The starting design is an 87-residue minibinder that lays its second and third helices against a HEPN domain-containing protein from unclassified Candidatus Micrarchaeota. All structures and binding effects described here are computed estimates that experiments would need to confirm.

Target sequence: MDKKRIEELENAGELRRRSPDKARIRSMLEAAKRTSEYVCRLEINEESAAVVFRELYECLRQIGDALLWRSGWEPLKHTASIEALKEEVGYVDYEKLDRLRIIRNNANYRGYSVSVQNALEIKELWEKWGRRIAER

Starting design: QRRSFPDELADRLFRFFSRHGGDPASSIRFVRAMYASAKEFFEFLAERLDDGDDDDDELAYRIYIIDQLMSAMLRVLERLEEERRRQ

Folding the sequences together gives this model.
């Protein structure tokens, strides 16, 4: 994420400058690892899709948080956390993540259900990118 | 094995652009523009659901449908970008 974009996000209240915190970063990455190891073993169907999606989305967001904390920034919005992954995953996979972020926000409201396809997509993204970044 | 709707639509669209869309760079620009427009509409619908519209079930269905279309567009875009790299 370039300097101009960081300034835009800070001015928009999506980032706040912080000293790097190695213990926090380690804790977030360990939590993501534990959760993903369990959740990836679950069968994905109509009954489990919402849980699998929610938990793996959180794991990916935590990876984005860790990247920002390493750079001295605290994310205040999920948009910043997801955008931190953009340079790691490339344009197409970033757009997948950003779309799924919007789905995650809507899943908190009445009338919206996470699809099996959404859960499969977030799991594919976690397996492709999340584990590798988390283990660095 | 039954393929998902986004997979089937992406296959059909990719074959169309491969046969009729000219070079991959032109097709990529077109699909990116389609996706950007769909995303703006998707975000508009998502904001209305957040505002507590009385017709949440219909709005959620529209969001689901647009999500499926956007998924297909991203799959097509990924395949077109792979094709361009091979040329």
């Amino acid at each position: 994420m370039d300097k101009k974009r960081i300034e835009e996000l800070e001015n928009a209240g999506e980032l706040r400058r912080r000293s790097p915190d190695k213990a926090r970063i380690r804790s977030m990455l360990e939590a993501a690892k534990r959760t993903s190891e369990y959740v990836c073993r679950l069968e994905i169907n109509e009954e489990s899709a919402a849980v699998v999606f929610r938990e793996l989305y959180e794991c990916l967001r935590q990876i984005g948080d860790a990247l920002l904390w390493r750079s001295g920034w605290e994310p205040l919005k999920h948009t910043a956390s997801i955008e931190a992954l953009k340079e790691e995953v490339g344009y197409v996979d970033y757009e997948k993540l950003d779309r799924l972020r919007i789905i995650r926000n809507n899943a908190n409201y009445r009338g919206y259900s996470v699809s099996v396809q959404n859960a499969l997509e977030i799991k594919e993204l976690w397996e492709k990118w999340g584990r590798r970044i988390a283990e660095r | 094995q039954r393929r998902s709707f986004p997979d089937e639509l992406a296959d059909r669209l990719f074959r169309f652009f491969s046969r009729h869309g000219g070079d991959p760079a032109s097709s990529i620009r077109f699909v990116r523009a389609m996706y950007a427009s769909a995303k703006e509409f998707f975000e508009f619908l998502a904001e209305r659901l957040d505002d507590g519209d009385d017709d949440d079930d219909e709005l959620a269905y529209r969001i689901y449908i647009i999500d499926q279309l956007m998924s297909a567009m991203l799959r097509v875009l990924e395949r077109l970008e792979e094709e361009r790299r091979r040329q």

On the binder's second helix, Lys39 forms salt bridges with the target's Glu95 and Asp98, while Phe42 rests against Arg99, Ile102 and Ile103. On the third, Asp67 pairs with the target's Arg99, and Ile63 meets Tyr112. Throughout, residues numbered below 90 are the binder's and those above are the target's.

## Round 1: Phe42 and Glu78

Grafting aspartate in place of Phe42 and glutamine in place of Glu78 onto the starting design greatly loosens its predicted grip. No reliable pose emerges. Aspartate puts a charge where a ring covered the target's Ile102 and Ile103, and glutamine cannot keep Glu78's salt bridge to Lys96. Either could contribute, and both are discarded.

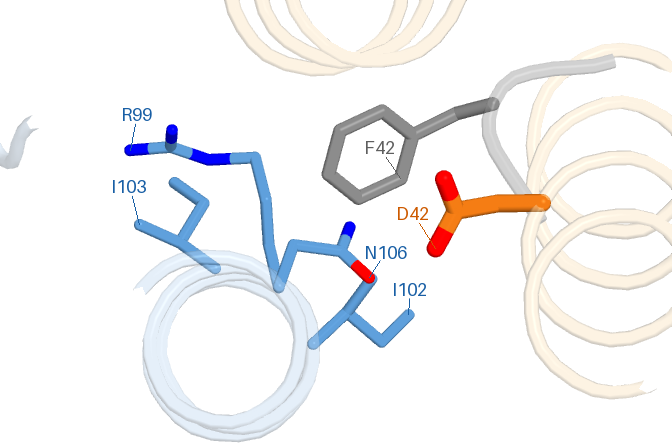
Aspartate in place of Phe42 near the target's Arg99, Ile102, Ile103 and Asn106, with the old side chain gray, the new one orange and target residues blue. Throughout, dashed lines are the polar contacts of just the one model drawn; the text counts only contacts that most of the models share.

## Round 2: Lys39 and Tyr64

With isoleucine in place of Lys39 and glutamine in place of Tyr64, the predicted result is a severe setback. Again the binder finds no dependable placement. Isoleucine cannot pair with the target's acidic Glu95 and Asp98, and glutamine removes the ring that lay against Ser115. The starting design stands.

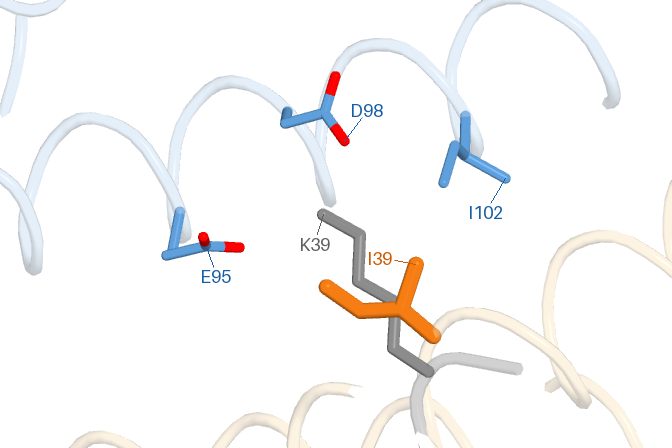
Isoleucine in place of Lys39, beside the target's Glu95, Asp98 and Ile102.

## Round 3: Ile63

Following the introduction of valine in place of Ile63, predicted binding is reduced. Valine still touches the target's Tyr112 but, being a carbon smaller, probably fits less snugly. Nearby, Asp50 trades its contact with Tyr109 for a salt bridge to Arg110, and Ala46 loses its backbone hydrogen bond to Asn106. Isoleucine stays.

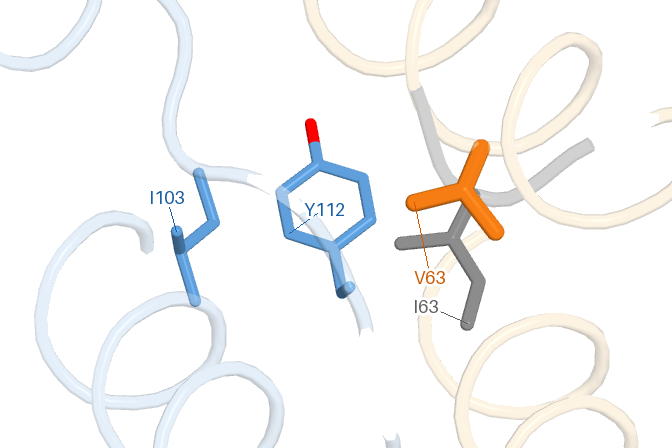
Valine in place of Ile63, beside the target's Ile103 and Tyr112.

## Round 4: Asp50

Putting glutamate in place of Asp50 improves the modelled grip. This second-helix residue still lies against the target's Tyr109 and now hydrogen-bonds to Asn105, plausibly thanks to its longer reach. Leu49 also gains contact with Tyr109, although Ala46's backbone bond to Asn106 disappears. This variant becomes the working design.

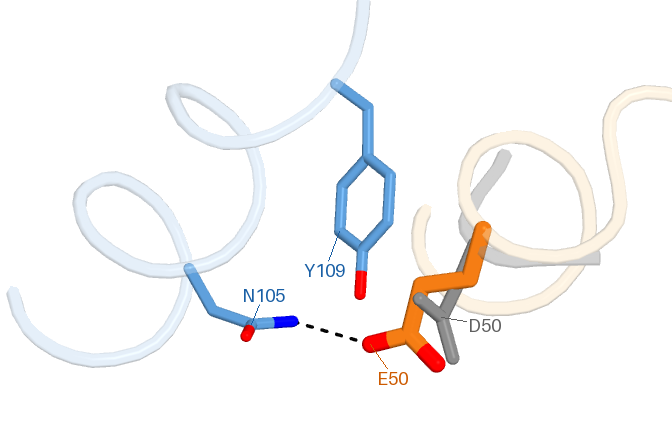
Glutamate in place of Asp50, beside the target's Asn105 and Tyr109.

## Round 5: Phe42 and Arg79

For leucine in place of Phe42 and lysine in place of Arg79, the prediction is a setback. Leucine keeps contact with the target's Ile102 but not with Arg99 or Ile103. Neither residue at position 79 steadily touches the target, so the smaller hydrophobic footprint is the likelier cause. Neither mutation is kept.

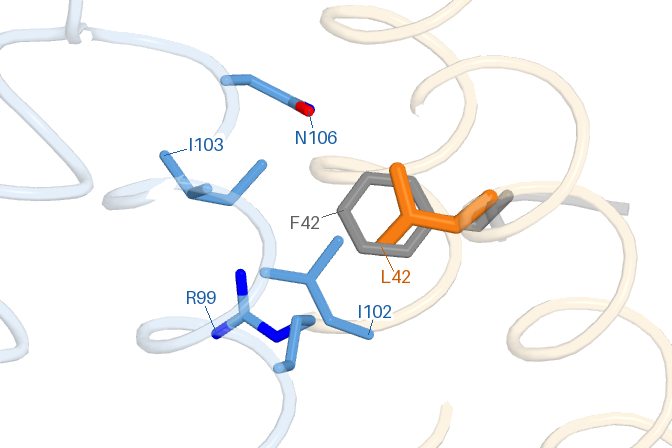
Leucine in place of Phe42, beside the target's Arg99, Ile102, Ile103 and Asn106.

## Round 6: Ser4 and Ser71

With glutamine in place of Ser4 and aspartate in place of Ser71, computed binding is reduced. Position 4, in a loop, only grazes the target's Gln117 either way. Aspartate, on the third helix, brings negative charge close to Glu121, suggesting repulsion. Gln68 gains a hydrogen bond to Gln117, while Tyr64 leaves Ser115. The pair is dropped.

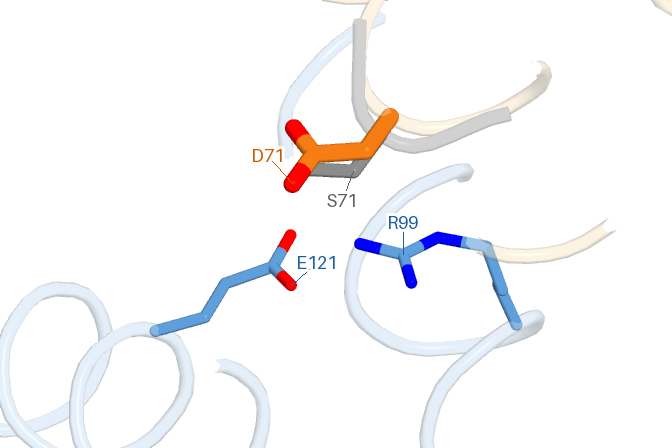
Aspartate in place of Ser71, beside the target's Arg99 and Glu121.

## Round 7: Arg32

Grafting lysine in place of Arg32 onto the working design leaves its predicted grip essentially unchanged. Both long, positive side chains lie against the target's Tyr91 from the second helix, and either appears to serve. Arginine is retained.

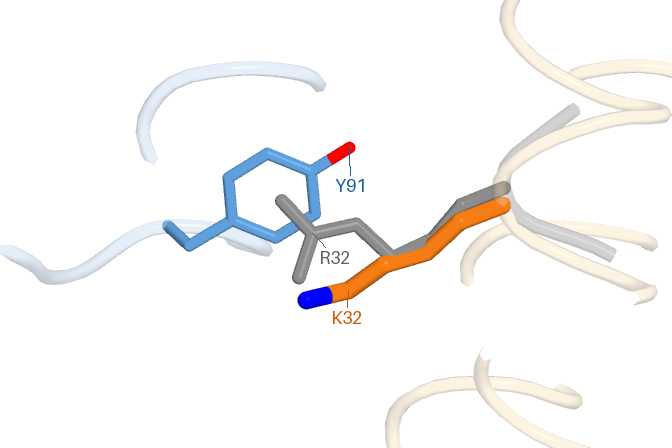
Lysine in place of Arg32, beside the target's Tyr91.

## Round 8: Tyr35 and Phe42

Isoleucine in place of Tyr35 and serine in place of Phe42 amount to a large predicted setback. Isoleucine scarcely reaches the target's Glu95, against which the tyrosine lay. Serine hydrogen-bonds to Asn106 but gives up the packing on Arg99, Ile102 and Ile103. The new polar bond seems poor compensation for the lost rings, and both mutations are rejected.

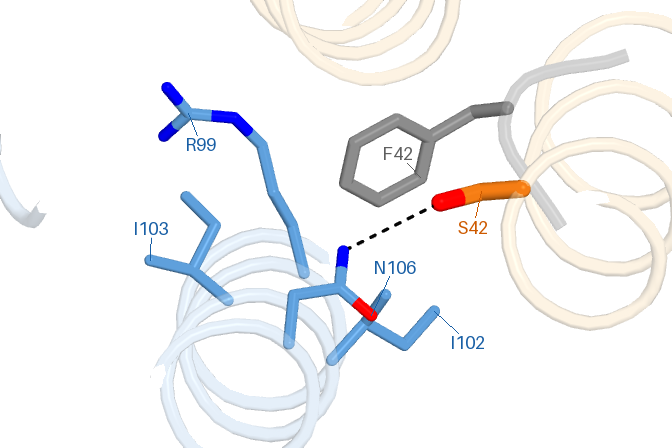
Serine in place of Phe42, beside the target's Arg99, Ile102, Ile103 and Asn106.

## Round 9: Gly52 and Leu77

Following the substitution of threonine in place of Gly52 and aspartate in place of Leu77, modelled binding falls sharply. Threonine gains a backbone hydrogen bond to the target's Arg110, and aspartate presses on Val92, which leucine only brushed. Charge against a nonpolar side chain may be costly, as may losing a flexible loop glycine. Neither is carried forward.

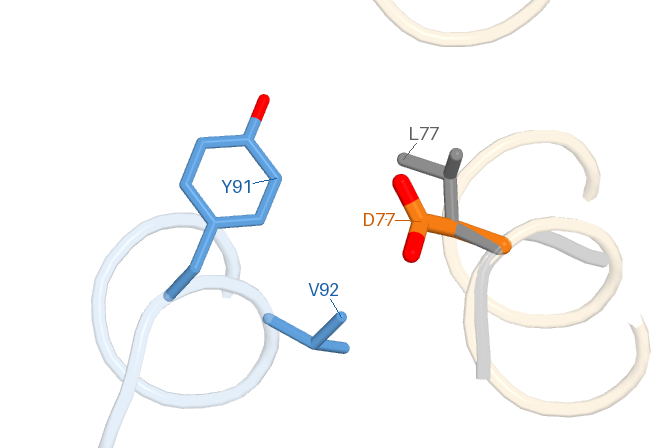
Aspartate in place of Leu77, beside the target's Tyr91 and Val92.

## Round 10: Gly52 and Ser71

Introducing glutamate in place of Gly52 and aspartate in place of Ser71 greatly loosens the predicted grip. With no credible pose, the new contacts cannot be read. Both mutations revisit earlier concerns, the loop glycine and an acid near the target's Glu121, but their effects cannot be separated. The working design stands.

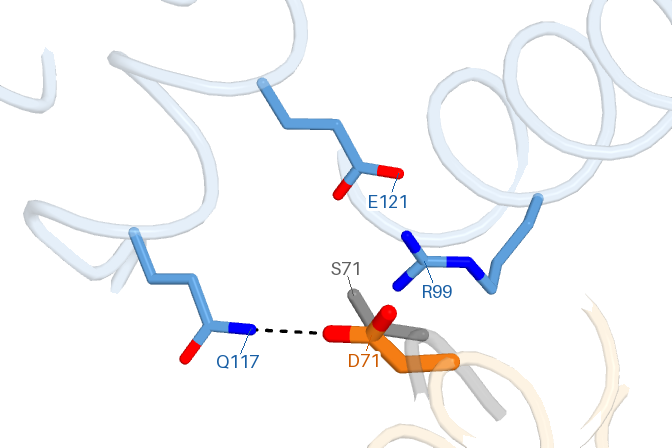
Aspartate in place of Ser71, beside the target's Arg99, Gln117 and Glu121.

## Round 11: Glu43 and Ala46

For isoleucine in place of Glu43 and serine in place of Ala46, the computed verdict is an improvement. Isoleucine keeps the contact with the target's Ile102 while removing a negative charge beside Asp98. A helical turn along, serine hydrogen-bonds to Asn106, which alanine hardly touched. Both make chemical sense, though neither is tested alone. They join Glu50 in the working design.

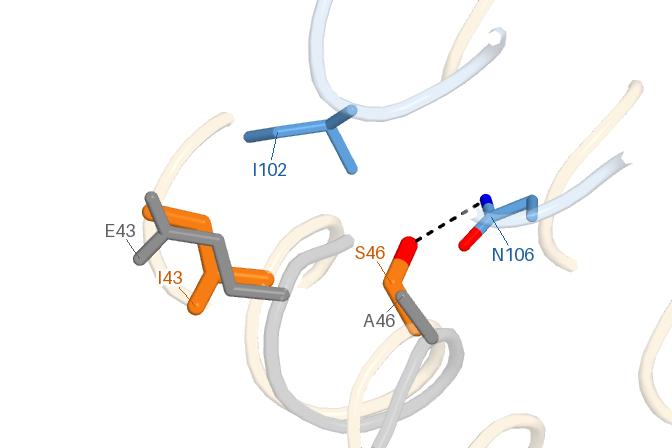
Isoleucine in place of Glu43 and serine in place of Ala46, beside the target's Ile102 and Asn106.

## Round 12: Arg32 and Tyr35

With lysine in place of Arg32 and histidine in place of Tyr35, predicted binding is greatly reduced. The new residues still touch the target's Tyr91 and Glu95, respectively. Farther away, Leu49 loses Tyr109 and Tyr112, and Ile63 also loses Tyr112. The local contacts do not explain this distant loosening. The pair is discarded.

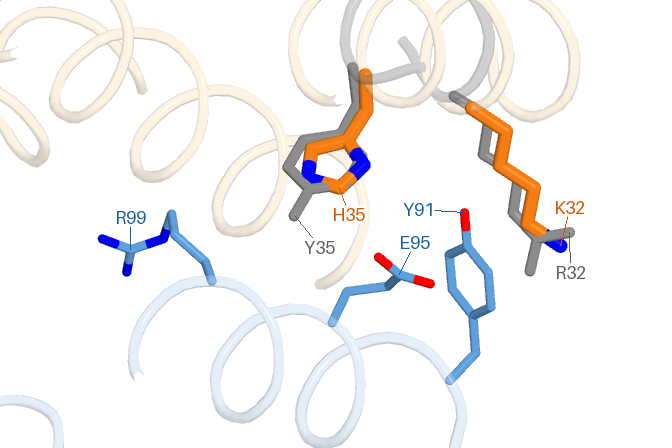
Histidine in place of Tyr35 and lysine in place of Arg32, beside the target's Tyr91, Glu95 and Arg99.

## Round 13: Tyr35 and Asp56

Grafting histidine in place of Tyr35 and proline in place of Asp56 onto the working design leaves its modelled grip about the same. Histidine maintains the packing on the target's Glu95. Proline, early in the third helix, still touches Arg110 but forfeits aspartate's salt bridge to it. Both appear tolerable here, but neither is adopted.

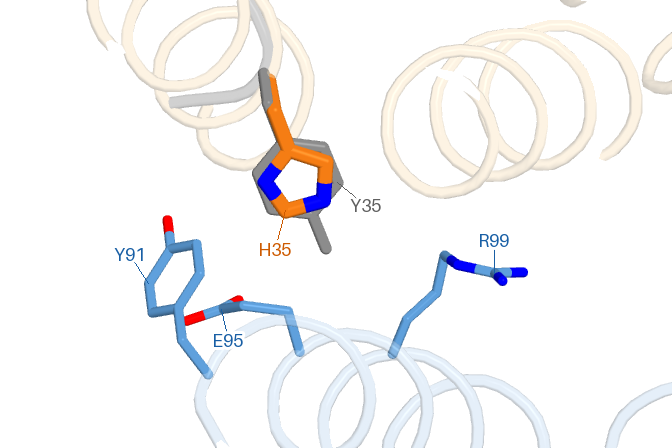
Histidine in place of Tyr35, beside the target's Tyr91, Glu95 and Arg99.

## Round 14: Tyr35 and Tyr64

Histidine in place of Tyr35 and aspartate in place of Tyr64 make a neutral change in the prediction. Histidine again rests on the target's Glu95, aspartate only skims Ser115, and Glu50 gains a hydrogen bond to Tyr109. Tyr64 thus looks dispensable, hinting that losing Lys39 mattered more in round 2. The working design is unchanged.

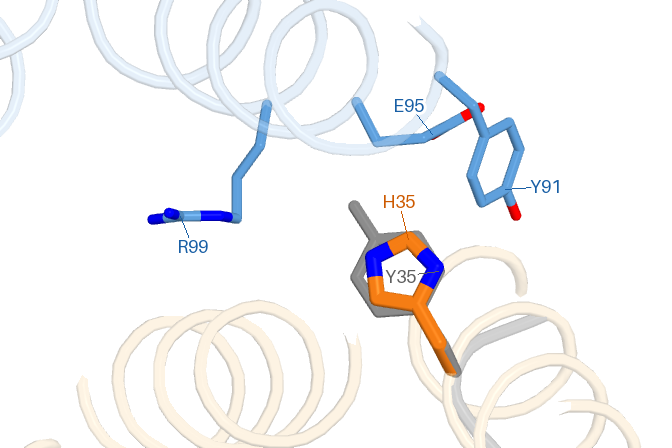
Histidine in place of Tyr35, beside the target's Tyr91, Glu95 and Arg99.

## Round 15: Asp56

With proline in place of Asp56 alone, computed binding is essentially unaltered. The salt bridge to the target's Arg110 gives way to glancing contact with Arg110 and Gly111. Elsewhere, Asp67 leaves Ile103, and Glu78 exchanges a salt bridge to Lys128 for packing on Val92. The Arg110 bridge apparently contributes little, though aspartate stays.

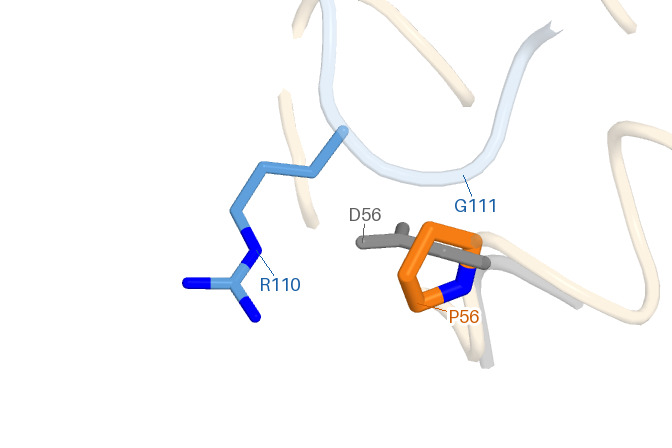
Proline in place of Asp56, beside the target's Arg110 and Gly111.

## Round 16: Arg32

Putting lysine in place of Arg32 on the current working design leaves the predicted grip much as it was. Contact with the target's Tyr91 persists, so lysine alone does not reproduce the loss in round 12, which may depend on its combination with histidine. Arginine remains.

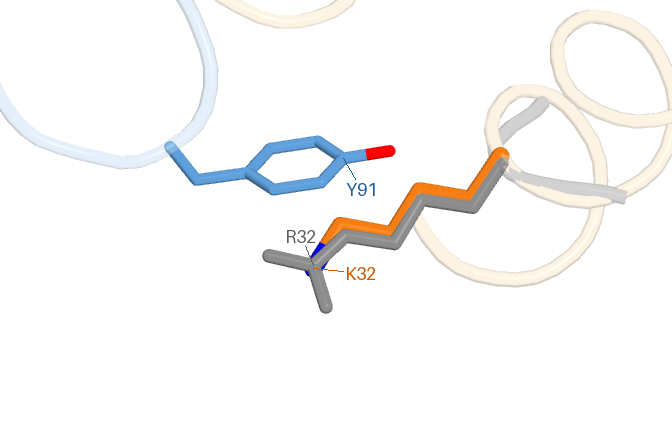
Lysine in place of Arg32, beside the target's Tyr91.

## Round 17: Ser18 and Asp56

For alanine in place of Ser18 and proline in place of Asp56, the predicted change is neutral. Position 18, on the first helix, has no lasting target contact either way. Proline touches the target's Arg110 without a salt bridge, and Glu78 again trades Lys128 for Val92. Neither mutation is kept.

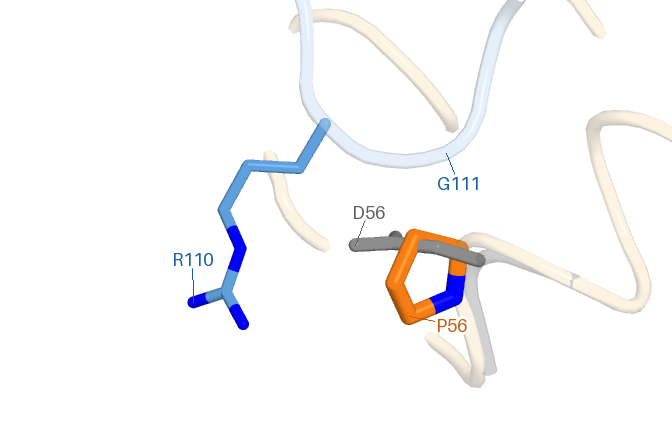
Proline in place of Asp56, beside the target's Arg110 and Gly111.

## The resulting design

The best design is that of round 11, carrying Ile43, Ser46 and Glu50. It is predicted to bind far better than the start, with a confidently modelled interface. In that model Glu50 lies against the target's Tyr109, but its earlier hydrogen bond to Asn105 is absent.

Final design: QRRSFPDELADRLFRFFSRHGGDPASSIRFVRAMYASAKEFFIFLSERLEDGDDDDDELAYRIYIIDQLMSAMLRVLERLEEERRRQ

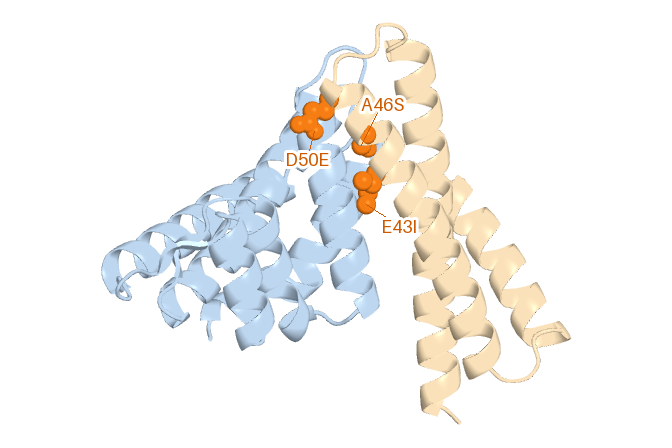
The whole final complex, with the target pale blue, the binder pale orange and side chains that differ from the start shown as orange spheres.

## What the target asks of a binder

The predictions favor covering the target's Arg99, Ile102 and Ile103 with a large aromatic residue at binder position 42, although every replacement there came with another mutation. Alongside it, they favor a positive residue at 39 facing Glu95 and Asp98, a nonpolar one at 43 on Ile102, and a small hydrogen-bonding one at 46 for Asn106. Glutamate is preferred to aspartate at 50, beside Tyr109, and isoleucine to valine at 63, against Tyr112. The binder's Leu49, Asp67, Met70 and Leu74 also carry the modelled interface, but their alternatives are untested.

Binder positions 32, 56 and 64 appear more forgiving, and 35 can accept histidine, though not together with lysine at 32. The predictions argue against smaller side chains at 42 and 63 and, more tentatively, against replacing Gly52 or placing acids at 43, 71 or 77, near the target's Asp98, Glu121 and Val92, respectively.